# Nanobody variants against a Streptomyces PASTA domain-containing protein

The target is a PASTA domain-containing protein from Streptomyces, possibly just one domain of it.

Target sequence: MRTRTTAIVTAGLLLTTLTACGSSDKEDTKVDTPKPPAYTVANKKEKTKTGSADLVIPNATVAGAKAAIQDYAKTIDGLLNYSITVVRSNADKTYVCRGEWVKDEQAAEIYTGGRITSDTWPALDMNCPDPKGS

Starting nanobody, numbered sequentially along the chain, as is the target: QVQLVESGGALVQPGGSLRLSCAASGFTFSKFVFRWYRQAPGKEREWVATISRSGKYTAYEDSVKGRFTISRDDARNTVYLQMNSLKPEDTAVYYCAKPNFDPNNFNLSYSWGQGTQVTVSS

Backbone model:
């Protein structure tokens, strides 16, 4: 009379299903990224392999400028190197942040002379001096 | 002091070949990318080829792809440009260049050699 052993085995399996159902929220936390401020794209110039653009953000903060550069960089396609500059107006050449985007190690070596290094690609290197925000 | 000295420029017939050399001194050669530029009479200086620090990567201007090969010999501190199937439009002064690094400056400046004349004429 050892049907008691079979009942224990099946009951143990149900414990795991109850604990596993509580994890559906985790996918949303993997993609939490701060929303960029609204920006206008200006002075966009694209050649066969390289590009540049200004992002105009009135009253930009450094954090907002970084978020905008990251957001804009998602639109880069078919290029190897891209320069992205955040300014507060077209009349003010003092930049808040500048990002340099490279597709891969080869582009970093060819276009930046190896200044940009990364373990992952594409890479986005940012410099944010923002003299007016200091 | 940084020196880049180009040599190997000559007068050559169309379809001929030349090998240019750029002897480098005054800096750690292996730390730098090298480039070749050329300037034809009455034209702006134009990029021709680039070689990465390790030599693993090369890039070429479209009109020279398949005809020109950039290489480096770190033991001799020398950069080469092998030019095959030369055309009259390849006539120019050829310059070797290295970037000057500044980790806080996105804009590159270059150190240049004196140039070597290549003339392709029948």
């Amino acid at each position: 009379m050892r049907t008691r052993t079979t009942a224990i085995v099946t009951a143990g399996l149900l414990l795991t299903t109850l604990t596993a159902c509580g994890s559906s929220d985790k996918e949303d936390t993997k993609v939490d990224t701060p929303k960029p401020p609204a920006y206008t794209v200006a002075n966009k110039k694209e050649k066969t392999k390289t590009g540049s653009a200004d992002l105009v953000i009135p009253n930009a903060t450094v954090a907002g400028a970084k978020a905008a550069i990251q957001d804009y960089a998602k639109t880069i396609d078919g290029l190897l190197n891209y320069s992205i500059t955040v300014v507060r107006s077209n009349a003010d050449k003092t930049y808040v942040c500048r990002g340099e985007w490279v597709k891969d190690e080869q582009a970093a070596e060819i276009y930046t002379g190896g200044r940009i290094t990364s373990d992952t690609w594409p890479a986005l290197d940012m410099n944010c001096p923002d003299p007016k925000g200091s | 002091q940084v020196q880049l000295v180009e040599s190997g420029g000559a007068l050559v017939q169309p379809g001929g070949s030349l090998r240019l050399s750029c002897a480098a001194s005054g800096f750690t050669f292996s730390k730098f990318v090298f480039r070749w530029y050329r300037q034809a009479p009455g034209k702006e200086r134009e990029w021709v080829a680039t070689i990465s620090r390790s030599g693993k990567y090369t890039a070429y201007e479209d009109s020279v792809k398949g005809r020109f090969t950039i290489s480096r010999d770190d033991a001799r501190n020398t950069v080469y440009l092998q030019m095959n199937s030369l055309k009259p439009e390849d006539t120019a002064v050829y310059y070797c260049a290295k970037p000057n690094f500044d980790p806080n400056n996105f804009n590159l400046s270059y150190s240049w050699g004196q140039g070597t004349q290549v003339t392709v004429s029948s």

Every structure and effect on binding here is a prediction model's estimate, presumably sensible but never measured.

1. The first mutant is S54G/N107D, with one substitution in CDR2 and one in CDR3. The starting nanobody cannot be placed reliably on the target, so the old residues have no contacts to describe. Predicted affinity rises, and this mutant becomes the current lead. D107 forms a salt bridge with target R98, while G54 makes no lasting contact. The charge pair is a plausible reason, although glycine may also help by letting its loop bend more freely.

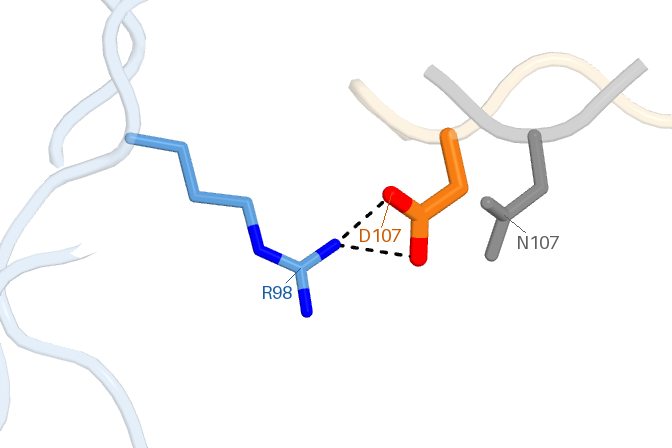
N107D is shown beside target R98, with the old side chain in gray, the new one in orange and the target in blue. Here and below, any dashes link polar atoms that lie close in one sampled model; some don't hold up in repeat predictions, and the text doesn't count them.

2. Y57P replaces a CDR2 tyrosine that hydrogen-bonds to target E105 and lies against E105, Q106, E109 and I110, a helical stretch of the target. The mutant ranks far worse than the current lead, and no dependable complex emerges. Proline removes the aromatic ring and its hydroxyl and also constrains the backbone, any of which could contribute.

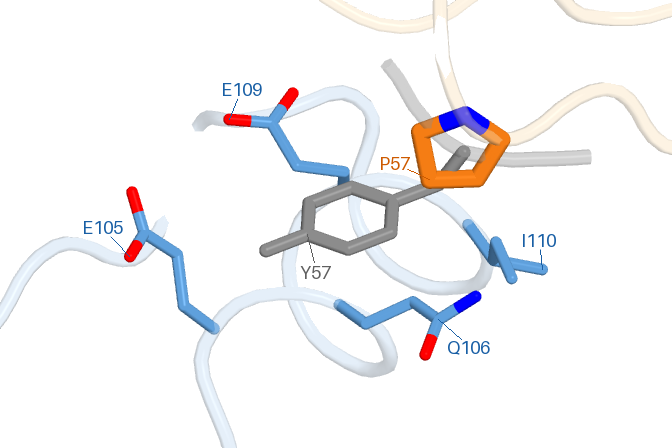
Y57P is shown with target E105, Q106, E109 and I110.

3. F101Y/F106M changes two phenylalanines in CDR3. F101 rests on target R115, and F106 covers target R98, G99, E100, R115, D125 and N127, a patch made mostly of strands. The pair is predicted to be tolerated, with no clear gain, and is not kept. Y101 retains R115 and adds contact with target G113, including a hydrogen bond to its backbone. M106 covers nearly the same patch, trading target D125 for M126. A flexible hydrophobic side chain can apparently stand in for the ring, though the two substitutions might offset each other.

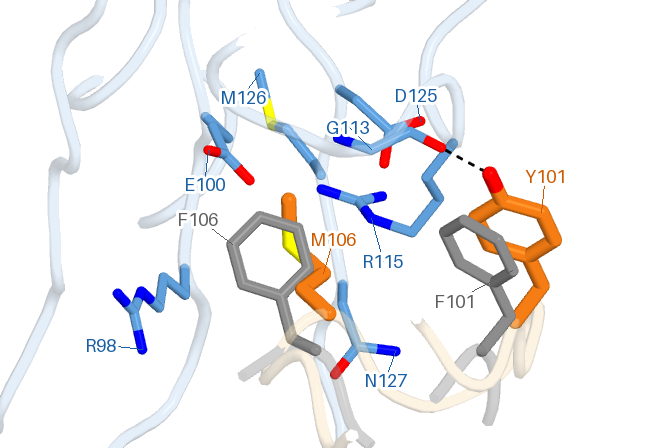
F101Y/F106M is shown with target R98, E100, G113, R115, D125, M126 and N127.

4. Y57S puts a small polar residue in place of the tyrosine that lies along the target helix and bonds to its E105. This is expected to reduce affinity sharply. The nanobody's position becomes uncertain. Serine still has a hydroxyl, but it is probably too short to reach the same partner or cover the helix.

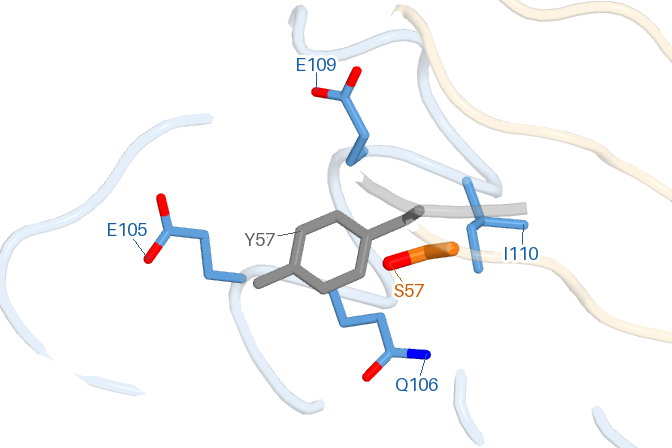
Y57S appears beside target E105, Q106, E109 and I110.

5. S52Y enlarges a CDR2 serine that sits against target E109. Predicted affinity falls steeply, and the model finds no convincing way to dock the mutant. The likely problem is space, since a tyrosine ring would crowd the helix where serine fits closely.

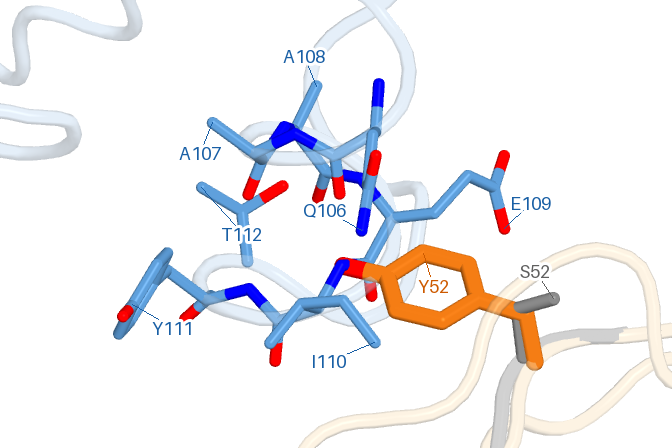
S52Y is laid onto the earlier design's pose, beside target residues Q106 through T112.

6. Y57F/F101T removes the hydroxyl that bonds to target E105 and shortens the CDR3 residue resting on target R115. The mutant ranks worse than the current lead. Its placement is unreliable, so new contacts cannot be read. Losing the hydrogen-bond donor at position 57 is a reasonable suspect, but this pair does not separate the two effects.

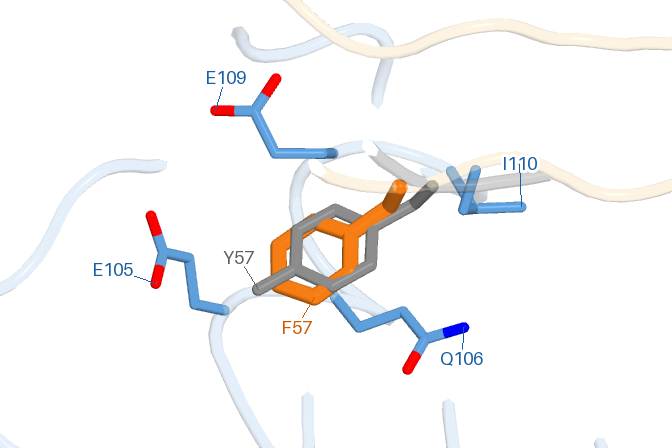
Y57F is shown with target E105, Q106, E109 and I110.

7. Y57A trims the tyrosine touching target E105, Q106, E109 and I110 to a methyl group. It is predicted to be highly damaging, and leaves no well-defined complex. Alanine lacks the backbone constraints of proline, which suggests that the missing side chain is itself enough to explain the loss.

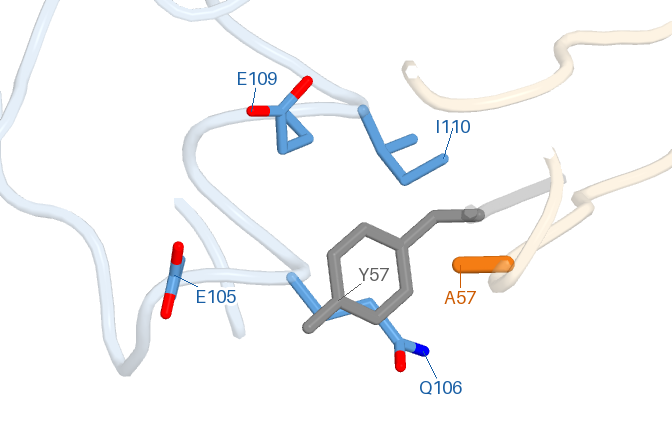
Y57A appears with target E105, Q106, E109 and I110.

8. V33S/K56R alters a CDR1 valine in contact with target G113 and a CDR2 lysine that forms a salt bridge with target E105. Together they are predicted to impair binding severely. The model cannot settle on an arrangement. Serine gives up nonpolar surface, while arginine keeps the charge but changes its shape and reach, and either could be responsible.

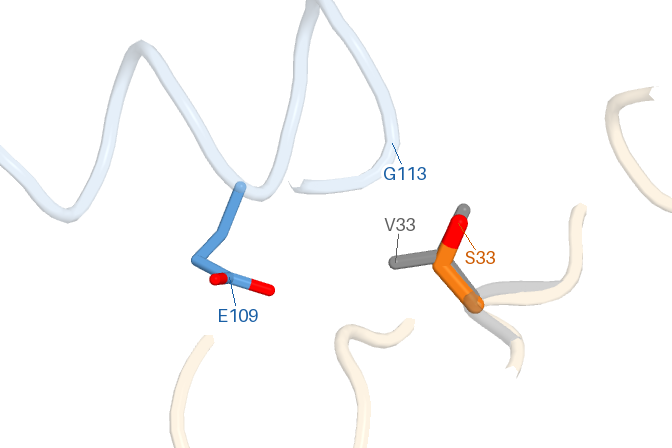
V33S is laid onto the earlier design's pose, near target E109 and G113.

9. P99V replaces a proline near the start of CDR3 that only grazes target G113. The substitution is expected to enhance affinity, and it joins S54G/N107D in the current lead. V99 touches the same glycine just as lightly, so the contacts do not explain the gain. Releasing the proline constraint may let CDR3 settle more comfortably.

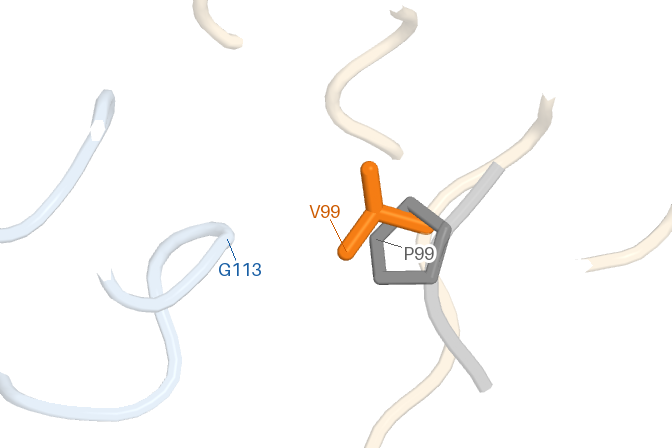
P99V is shown next to target G113.

10. S52R/Y57W enlarges two CDR2 residues, the serine against target E109 and the tyrosine along the same helix. This mutant ranks far worse than the current lead and has no trustworthy placement. Arginine might seem a natural partner for glutamate, but the S52Y result suggests there is little room for it. The part played by tryptophan cannot be judged from this pair.

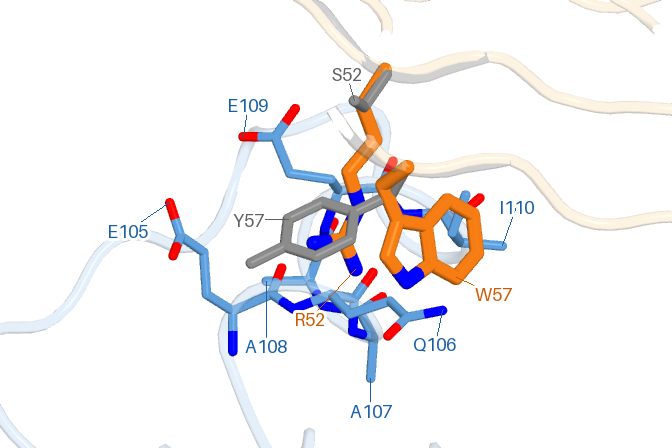
S52R/Y57W is laid onto the earlier design's pose, beside target residues E105 through I110.

11. F106D/L108Q makes two hydrophobic CDR3 residues polar. In the current lead, F106 covers target R98, G99, E100, R115, D125, M126 and N127, and L108 leans on target T112. Predicted affinity falls. Neither new residue holds a stable contact, and the salt bridge from binder D107 to target R98 disappears too. This stretch of loop seems to depend on hydrophobic anchoring, and aspartate may also be repelled by target E100 and D125.

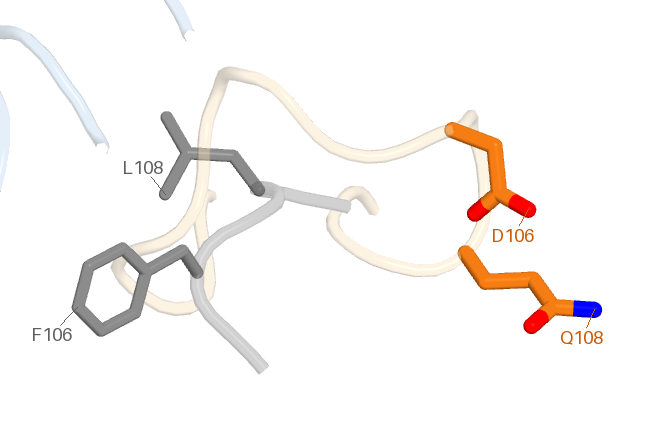
F106D/L108Q is shown with the old binder laid onto the new pose, and no target residue near enough to draw.

12. Y57L offers an aliphatic side chain where tyrosine covers the target helix and bonds to its E105. The substitution is predicted to impair binding greatly, and the binding mode is left unresolved. Hydrophobicity alone appears insufficient here, as leucine has neither a flat ring nor a side-chain hydrogen-bond donor.

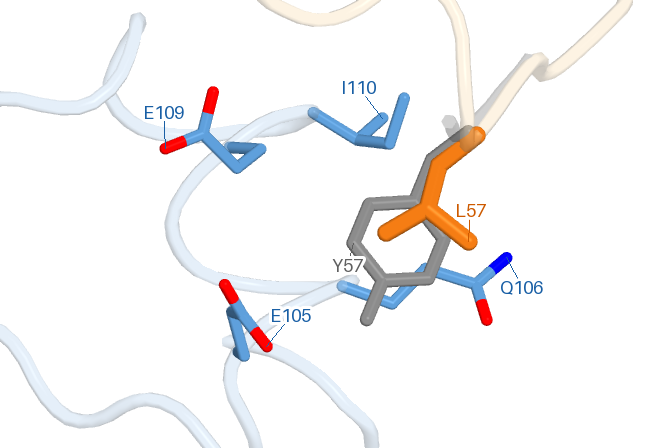
Y57L is laid onto the earlier design's pose, with target E105, Q106, E109 and I110.

13. R53H/L108T changes the CDR2 arginine that holds target E109 through a salt bridge and a backbone hydrogen bond, along with the CDR3 leucine on target T112. The pair is expected to reduce affinity. H53 makes a hydrogen bond to target E109 but no salt bridge, and T108 merely brushes target Y111. Histidine is mostly neutral and threonine offers less nonpolar surface, so both may share the cost.

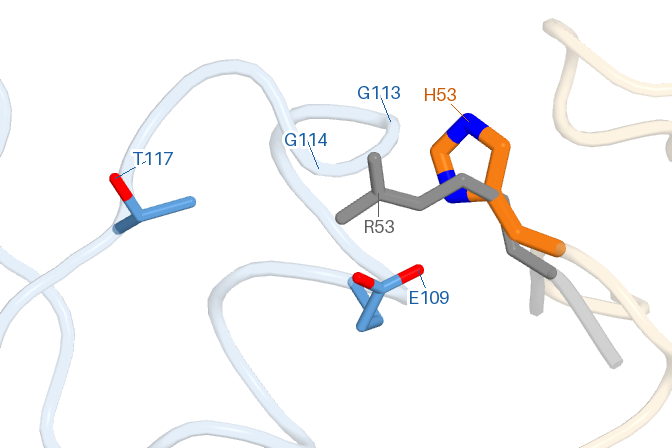
R53H is shown with target E109, G113, G114 and T117.

14. T58S/F101T shortens a CDR2 threonine at the fringe of target Q106 and I110, and replaces the CDR3 phenylalanine on target R115. Predicted affinity rises substantially, and both substitutions enter the current lead. S58 remains at the fringe, while T101 contacts target G113 as well as R115. Elsewhere, binder R53 gains a hydrogen bond to the backbone of target G114, and binder Y57 loses contact with target I110. Smaller side chains may let the nanobody sit better against the target loop. Neither substitution earns the credit alone, but the result makes Y57F the likelier culprit in mutant 6.

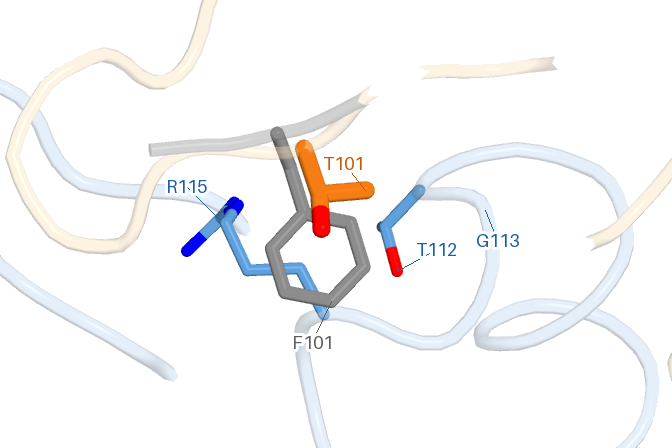
F101T is shown with target T112, G113 and R115.

15. Y57L/V99A replaces the tyrosine, now lying on target E105, Q106 and E109 and still bonded to E105, and the valine that skims target G113. The combination is predicted to be very damaging, with no credible docked structure. Y57L was already costly by itself in an earlier lead and could account for this, so we learn little about V99A.

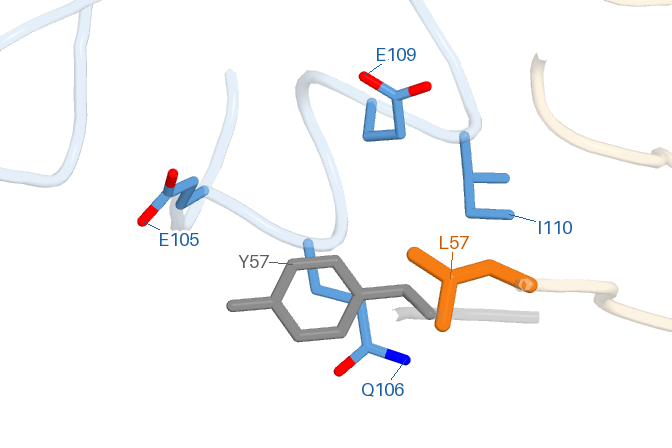
Y57L appears beside target E105, Q106, E109 and I110.

16. Y57W, now on its own, puts a larger ring where tyrosine bonds to target E105 and lines the helix. Predicted affinity is essentially unchanged, and the current lead keeps its tyrosine. W57 covers target E105, Q106 and E109 and hydrogen-bonds to Q106, while binder K56 loses its salt bridge to target E105. Position 57 thus seems to want an aromatic ring that can donate a hydrogen bond, with some freedom in the partner. This also points toward S52R as the trouble in mutant 10, although the background differs.

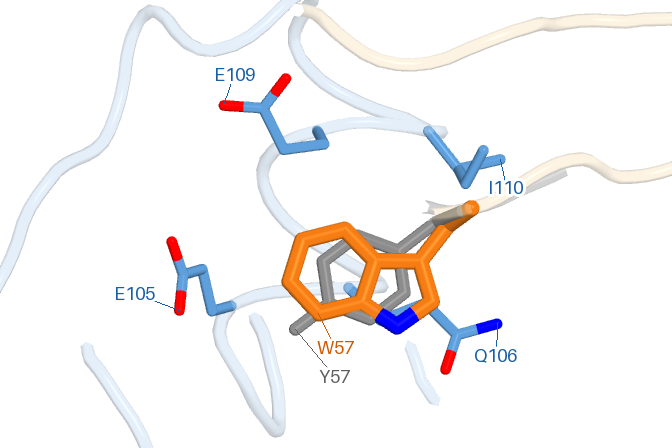
Y57W is shown with target E105, Q106, E109 and I110.

17. S58I/D107R enlarges the serine that lightly touches target Q106 and I110, and reverses the charge of the aspartate paired with target R98. The mutant ranks worse than the current lead. R107 now places a positive charge near target R98, while I58 still makes only glancing contact. Binder Y57 regains target I110, but binder R53 loses its backbone-involving hydrogen bonds with target E109 and G114. Replacing attraction with repulsion is the simplest explanation, though a shift in CDR2 may add to it.

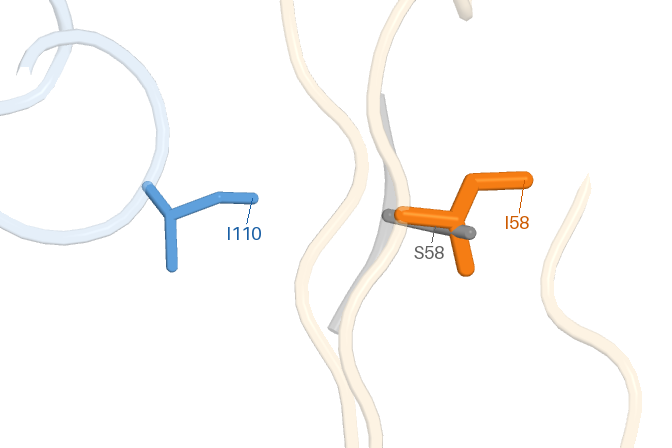
S58I is shown next to target I110.

18. S52A/V99K removes the hydroxyl from the serine against target E109 and puts lysine in place of the valine just touching target G113. Predicted affinity falls a long way, and the complex can no longer be modelled with confidence. Crowding cannot explain a cost from alanine. The serine hydroxyl may matter, or a long charged side chain may fit poorly at the base of CDR3.

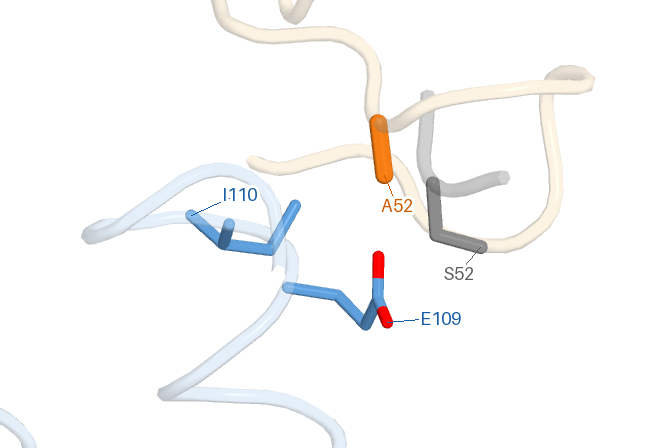
S52A is shown with target E109 and I110.

The best design overall is mutant 14, which carries S54G/T58S/P99V/F101T/N107D. It ranks far better than the starting nanobody, and its interface is predicted with confidence.

Final sequence: QVQLVESGGALVQPGGSLRLSCAASGFTFSKFVFRWYRQAPGKEREWVATISRGGKYSAYEDSVKGRFTISRDDARNTVYLQMNSLKPEDTAVYYCAKVNTDPNNFDLSYSWGQGTQVTVSS

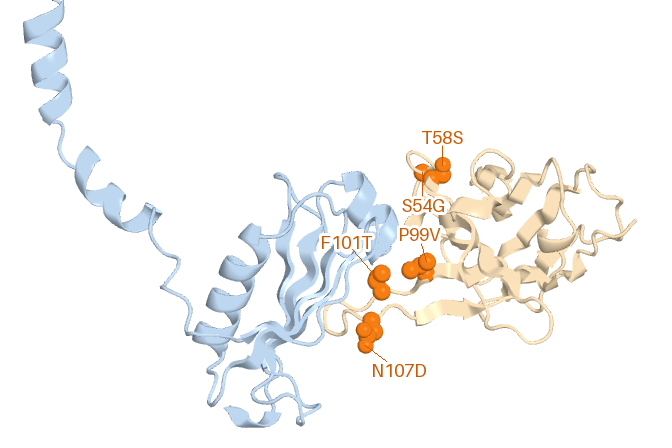
The whole final complex is shown with the target in pale blue, the binder in pale orange and the side chains that differ from the start as orange spheres.

So what does this target want from a binder? Along its acidic helix, the predictions favor a CDR2 with positive charges, K56 for target E105 and R53 for target E109. They favor the small serine at binder position 52 and an aromatic hydrogen-bond donor at 57, either tyrosine or tryptophan. Binder T50 and A59 also rest on target I110, and binder R35 bonds to its backbone, although no mutant tests these three.

Around target T112 to R115, the favored design places V33, T101 and L108 in contact. On the neighboring strands, the predictions favor a large hydrophobic residue at binder position 106, phenylalanine or perhaps methionine, and a negative charge at 107 opposite target R98. Valine is preferred to proline at binder position 99 despite making little contact, and the small G54 and S58 accompany predicted gains without being tested alone.

The predictions argue most clearly against a nonaromatic residue at binder position 57 and against bulk at 52. With less certainty, because the evidence comes from paired substitutions, they also discourage removing the charge at 53, making 106 and 108 polar, and placing a positive charge at 107.